The target was a bacterial protein containing the N-terminal domain of the RsbT co-antagonist RsbRD, with the sequence MYAFADKLLEVTERHADKIAAQWCKSVRSNPHTQWFHDRKPDDCTNFALDFYRNFRVVYFDEKPYKKLEKYFADYAEESFRKGVPMEEAIYALIMMRRHIWLYADFQALFVTAIDAHRAVETLNRTIRVFDQGIFVILKRYGEMRKGKA

The starting design was a 93-residue minibinder with the sequence SDDEEENEEIFQALKLAAQTASDDYKDIVSFFDDPELADETSDKIDDVLEEIEDIIDDAKAKGEFTDSDLDEIESKFDEIESIVLDALSELNQ

Predicted structure:
Amino acid sequence: MYAFADKLLEVTERHADKIAAQWCKSVRSNPHTQWFHDRKPDDCTNFALDFYRNFRVVYFDEKPYKKLEKYFADYAEESFRKGVPMEEAIYALIMMRRHIWLYADFQALFVTAIDAHRAVETLNRTIRVFDQGIFVILKRYGEMRKGKA
Amino acid sequence: SDDEEENEEIFQALKLAAQTASDDYKDIVSFFDDPELADETSDKIDDVLEEIEDIIDDAKAKGEFTDSDLDEIESKFDEIESIVLDALSELNQ
């Protein structure tokens, strides 16, 4: 048995520092992530590094998504306390997903029909995980903006 | 006011999330050796993305993004997955 997802997760975990550095370069110049433009590169990189080292945990989580919810609620709380605007925290997360694909160089994955099929399935699962994460961020920022939680 | 501004920011970010996910699928489709099939598949993805954006617009009109809205969007991305997998099957015939 093989799993393209296990390969993607291994690459992501093994190269988390490089992926986070590429992500950091992106968010420091993206007009939708202005809060990150003034961060020191190491602080910026560390923002994503923890996520990529823990991506496996959220990727394999299943309903009711307790581990995923815990992780992204913590992400939202930390981002809120740092003063990251909610939309920028969401854009930063979207970029974290994109940089997994960019780093993995998925072009080589279309060598066989089976690998291409697995890559499409893995992309859908990844989108689902990140959309669940965005939903958690929306809820947690909303709770914290009401001020009393 | 503040609630209206927060809702606008939320729904703009949700639309960008959906558009970015759709672009990742189109990146895969761009590697098809059959340009006509790639264009047809990309058009089908765009049609489903428009439906996702309608779900988001309806949620914006309600003033709330709910678990049910998320379930609908996840179902639409399952449709996009099926569109791309069907196209891959055509390529390999």

The site was a largely helical surface. Its nonpolar residues included the target's I94, F110, V120, L123, I127, F135 and L138, interspersed with polar ones such as R97, R98, N124, R128 and D131. The binder met it with helices 1 and 3 and a loop residue, F65. All structures and outcomes here were computed rather than measured, each effect coming from a comparison of predicted interfaces. Every candidate was built on, and compared with, the best design so far, called the baseline.

The first candidate combined E6Y, L16R, A17L and T66K, and its predicted binding outlook was strongly negative. In helix 1, Y6 gave up a salt bridge to the target's R145 for packing on M86, G142 and R145 and a hydrogen bond to the backbone of L138. L17 reached past the target's I94 to D131 and I134, possibly bringing unwelcome bulk beside a charged group. R16 still lay on the target's Y91, and K66 stayed peripheral. No single substitution could be blamed.

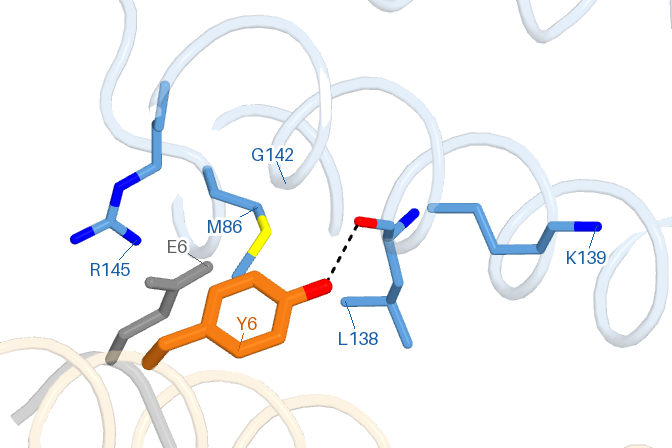
E6Y is shown with the target's M86, L138, G142 and R145; in close-ups the old side chain is gray, the new one orange and target residues blue. Here and below, any dashes link polar atoms that lie close in one sampled model; the text counts only contacts that most of the models share.

Computationally, the binder carrying L14F, Y25M, F31N and D78H bound less favorably than the baseline. F14 moved from the target's L138 to I134, and N31 lost touch with Q107. M25 kept some packing but lacked tyrosine's contact with the target's I127 and hydrogen bond to N124. In helix 3, H78 retained a hydrogen bond to the target's N124, but the salt bridges from binder positions 74 and 78 to R128 both disappeared. Packing and charge pairing may each have suffered.

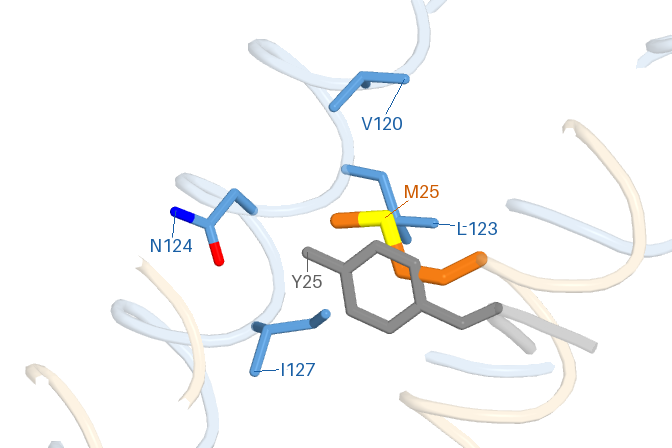
Y25M is shown with the target's V120, L123, N124 and I127.

When L16I, A21S, D24S and E81L were applied, predicted binding went down sharply. D24 had paired with the target's R97 and R98, whereas neutral S24 offered a hydrogen bond to R97 and packing on W101 and I127. S21 traded packing on the target's I127 for a hydrogen bond to D131, L81 could not hydrogen-bond to N124, and I16 added contact with E87. Removing an acid from beside the arginines was a plausible cost.

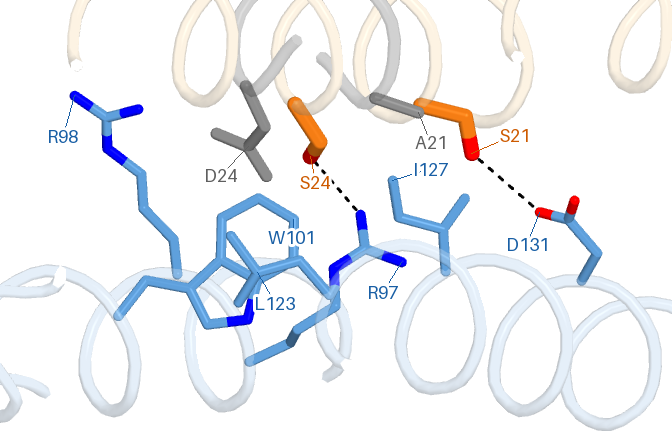
D24S and A21S are shown with the target's R97, R98, W101, L123, I127 and D131.

With Y25H and L85F, the binder's modelled hold on the target loosened greatly. H25 still hydrogen-bonded to the target's N124 and touched I127, but no longer covered L123. In helix 3, F85 lay against the target's polar E121 and N124, where leucine had rested on H117 and V120. The whole binder shifted, suggesting that the smaller, more polar ring at 25, the bulkier residue at 85, or both fitted poorly.

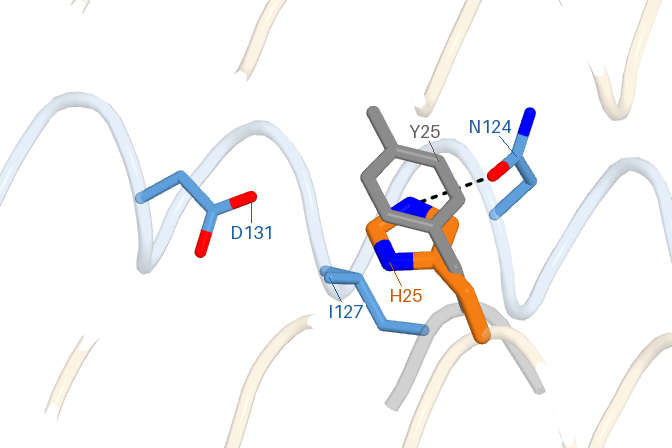
Y25H is shown with the target's N124, I127 and D131, with the old binder laid onto the new pose.

With L14A, Y25L, D67E and F77Y, predicted binding weakened markedly. A14 no longer reached the target's L138, and L25 kept L123 and I127 but lost the hydrogen bond to N124. In helix 3, E67 stayed on the target's F135, while Y77 added contact with D131. The binder's E74 also lost its salt bridge and sat near that aspartate. Reduced nonpolar bulk in helix 1 may have contributed.

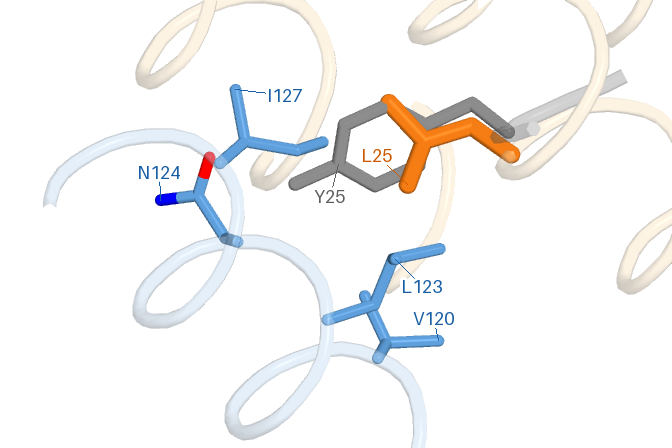
Y25L is shown with the target's V120, L123, N124 and I127.

For the F31K and E81A variant, the modelled interface bound about as well as before, and the starting design remained the baseline. K31 exchanged packing on the target's Q107 for a salt bridge to D105. A81 still touched the target's N124 without hydrogen-bonding to it. Either both positions were tolerant or a gain offset a loss.

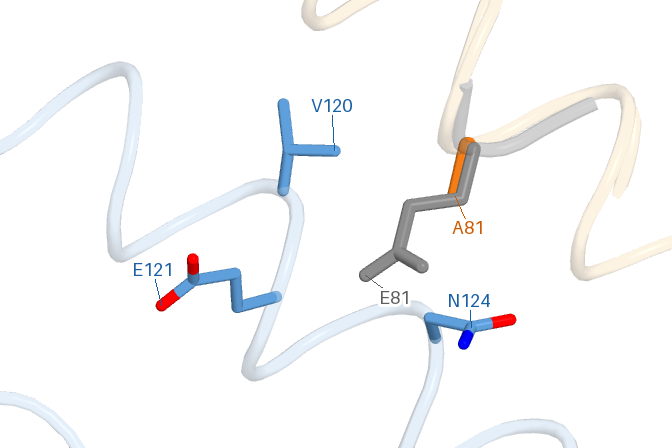
E81A is shown with the target's V120, E121 and N124.

For T20D and I28M, both in helix 1, the predicted binding outlook was positive, and this candidate became the baseline. T20 had only packed on the target's I94; D20 did so while forming salt bridges to R97 and R98, although the binder's D27 lost its own bridge to R98. M28 kept isoleucine's contacts with the target's F110 and V120 and added A119 and L123. An acid suited the paired arginines, and a long, flexible side chain probably filled the nonpolar patch better than a branched one, but their contributions could not be separated.

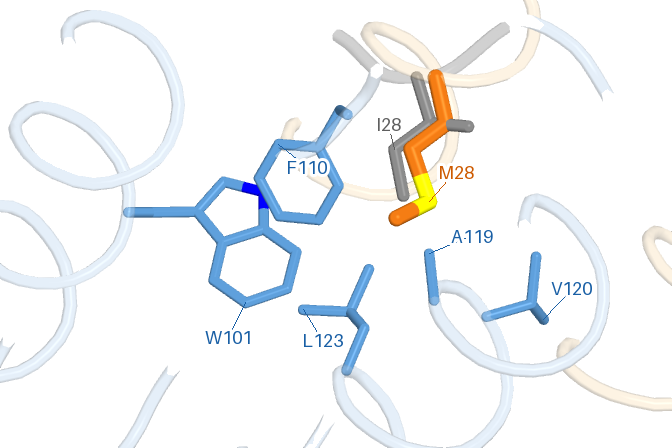
I28M is shown with the target's W101, F110, A119, V120 and L123.

Computationally, the binder carrying A17Y and Y25L bound far less favorably than this baseline. Alanine had touched the target's I94 and made a backbone hydrogen bond to R97. Y17 lost that bond but spread across the target's I94, F130, D131 and I134, hydrogen-bonding to D131 and the backbone of I127. L25 lost contact with the target's N124. As with A17L, a larger residue at 17 added contacts without a better outcome, perhaps because it crowded the interface, though L25 could also have been responsible.

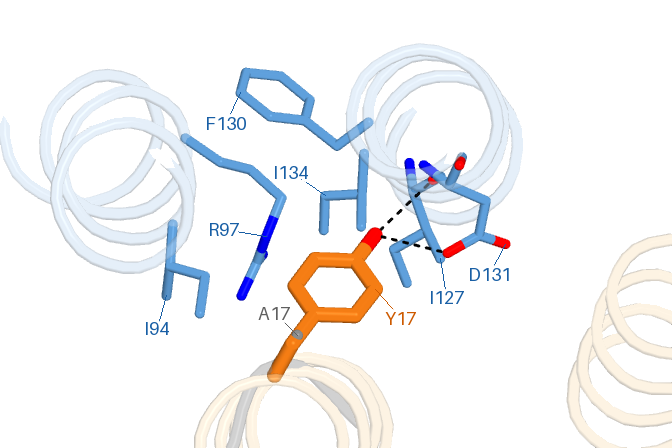
A17Y is shown with the target's I94, R97, I127, F130, D131 and I134.

When A13I, L14I, D20T and M28I were introduced, predicted binding fell steeply. T20 lost the salt bridges to the target's R97 and R98, and I28 gave up A119 and L123 while picking up F106. I13 touched the target's I90 and Y91 as alanine had, and I14 packed on L138. The result was consistent with the value of D20 and M28, although the branched residues at 13 and 14 may have added a cost.

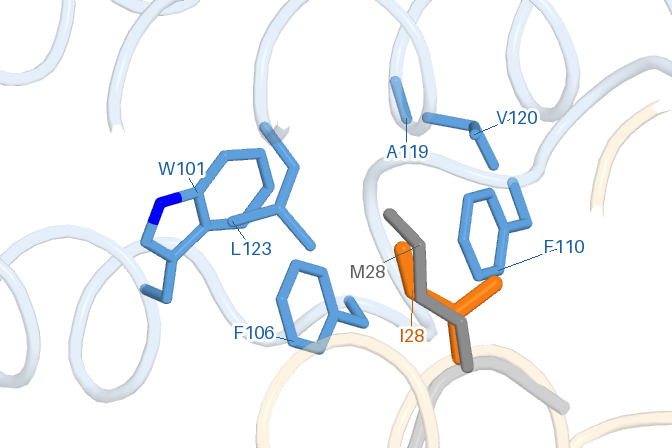
M28I is shown with the target's W101, F106, F110, A119, V120 and L123.

With E9L and E74Q, the predicted hold on the target was essentially unchanged, and neither was kept. In helix 1, L9 removed a negative charge from beside the target's E87. Q74 still packed on the target's R128 but lost the salt bridge to it and the hydrogen bond to Q132. Unless these effects cancelled, that bridge mattered little, making it a doubtful explanation for earlier declines.

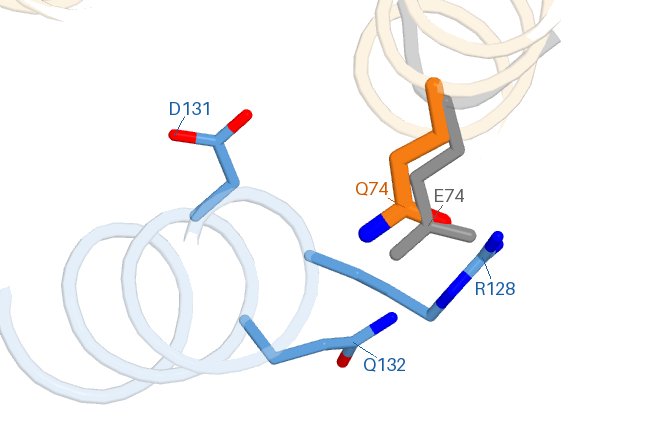
E74Q is shown with the target's R128, D131 and Q132.

With A17S, A21G, Y25F and F65Y, predicted binding improved, and all four passed into the baseline. S17 stayed on the target's I94, while G21 only grazed I127 and R97. F25 kept tyrosine's packing on the target's L123, N124 and I127 and added V120. In the loop, Y65 covered the target's F135 and L138 as phenylalanine had. Small residues at 17 and 21 may have let the helix settle, with a fully nonpolar ring suiting the patch beneath 25, but none was tested alone.

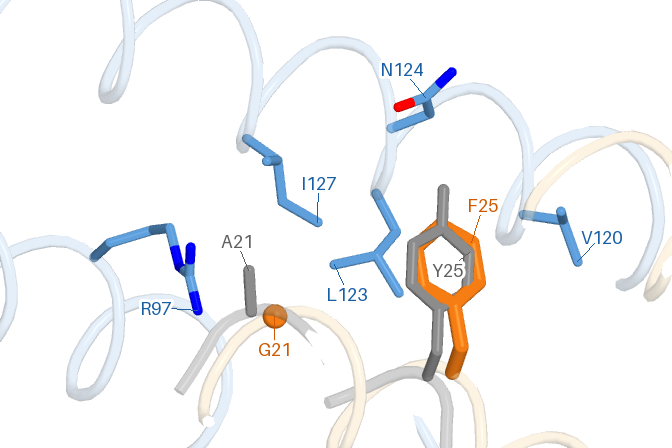
Y25F and A21G are shown with the target's R97, V120, L123, N124 and I127.

For the Y65I and E81S variant, the modelled interface bound worse. I65 made only glancing contact with the target's F135 and L138. S81 kept the hydrogen bond to the target's N124 and removed a like charge near E121, but lost packing on both. Since alanine had been tolerated at 81, losing the loop's aromatic ring was the likelier cause.

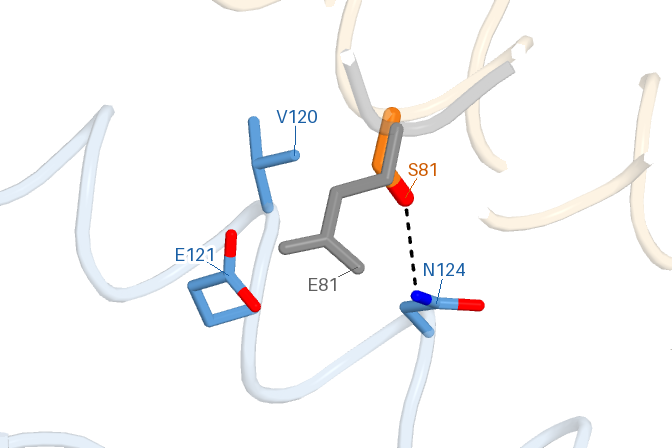
E81S is shown with the target's V120, E121 and N124.

The predicted outlook for E6M and L88Y was neutral, leaving the baseline in place. M6 packed on the target's M86, shedding both the salt bridge to R145 and an unfavorable approach to E87. Near the end of helix 3, Y88 kept the target's A116 and exchanged H117 for V120. Both ends of the interface appeared to accept different chemistry.

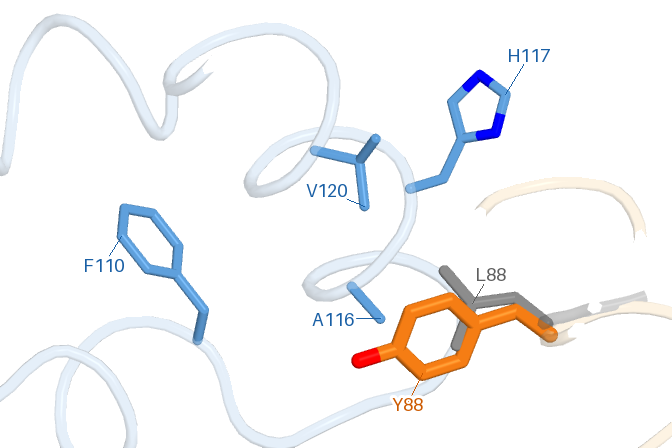
L88Y is shown with the target's F110, A116, H117 and V120.

Computationally, the binder carrying D20E, D67I, L88E and S89D bound comparably to the baseline and was not retained. E20 paired with the target's R98 but no longer R97, and I67 packed on F135 as aspartate had. The binder's E88 kept leucine's packing and hydrogen-bonded to the backbone of the target's H117, while D89 turned a faint contact with that histidine into a hydrogen bond. These new bonds brought no net gain, and either acid seemed serviceable at 20.

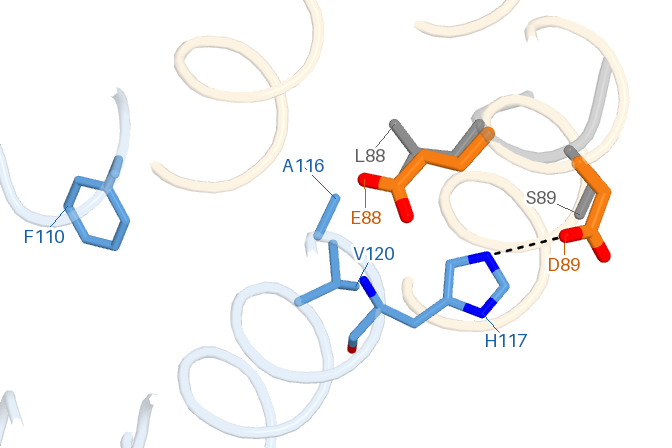
L88E and S89D are shown with the target's F110, A116, H117 and V120.

When S17A and N92R were applied, predicted binding dropped sharply. S17 had rested on the target's I94, and the binder's N92, in helix 3, had only brushed the target's H117. The candidate could not be placed on the target with confidence, so contacts offered no explanation. Alanine had served at 17 in earlier baselines, which cast suspicion on the new arginine, although serine might have become important alongside G21.

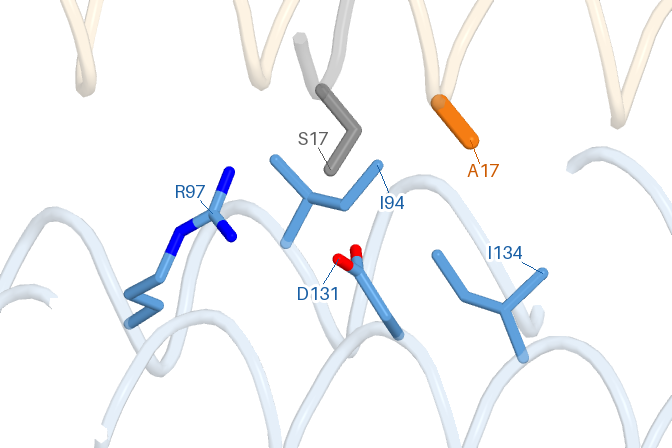
S17A is shown with the target's I94, R97, D131 and I134.

The best design overall therefore carried A17S, T20D, A21G, Y25F, I28M and F65Y. It had a confidently modelled interface and was predicted to bind better than the starting design. Its sequence was SDDEEENEEIFQALKLSAQDGSDDFKDMVSFFDDPELADETSDKIDDVLEEIEDIIDDAKAKGEYTDSDLDEIESKFDEIESIVLDALSELNQ

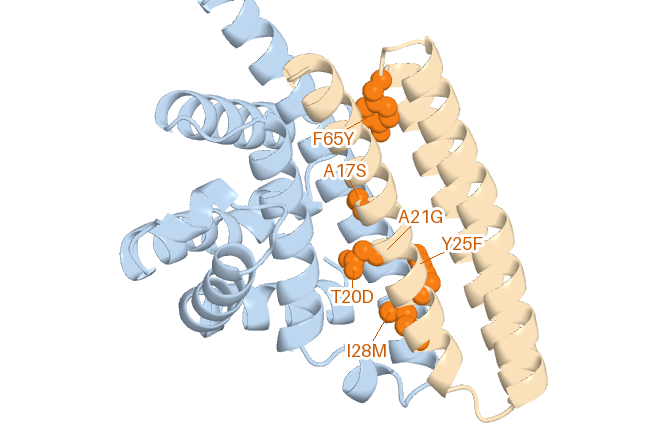
The final complex is shown with the target in pale blue, the binder in pale orange and side chains differing from the start as orange spheres.

For this target, the predictions favored a helix 1 that matched neighboring nonpolar and basic patches. Phenylalanine at binder position 25 and methionine at 28 covered the surface around the target's F110, V120, L123 and I127. Acids at 20 and 24 faced the target's R97 and R98, with small residues at 17 and 21. An aromatic ring at 65 covered the target's F135 and L138, and the retained F77, D78 and L85 in helix 3 met the target's I127, R128 and V120, respectively. Binder positions 6, 9, 31, 67, 74 and 88 appeared more permissive.

The predictions argued against bulky residues at 17, methionine, histidine or leucine at 25, removing the acids that faced R97 and R98, replacing the ring at 65 with isoleucine, and possibly arginine at 92. Because substitutions always came in groups, these preferences remained inferences about combinations.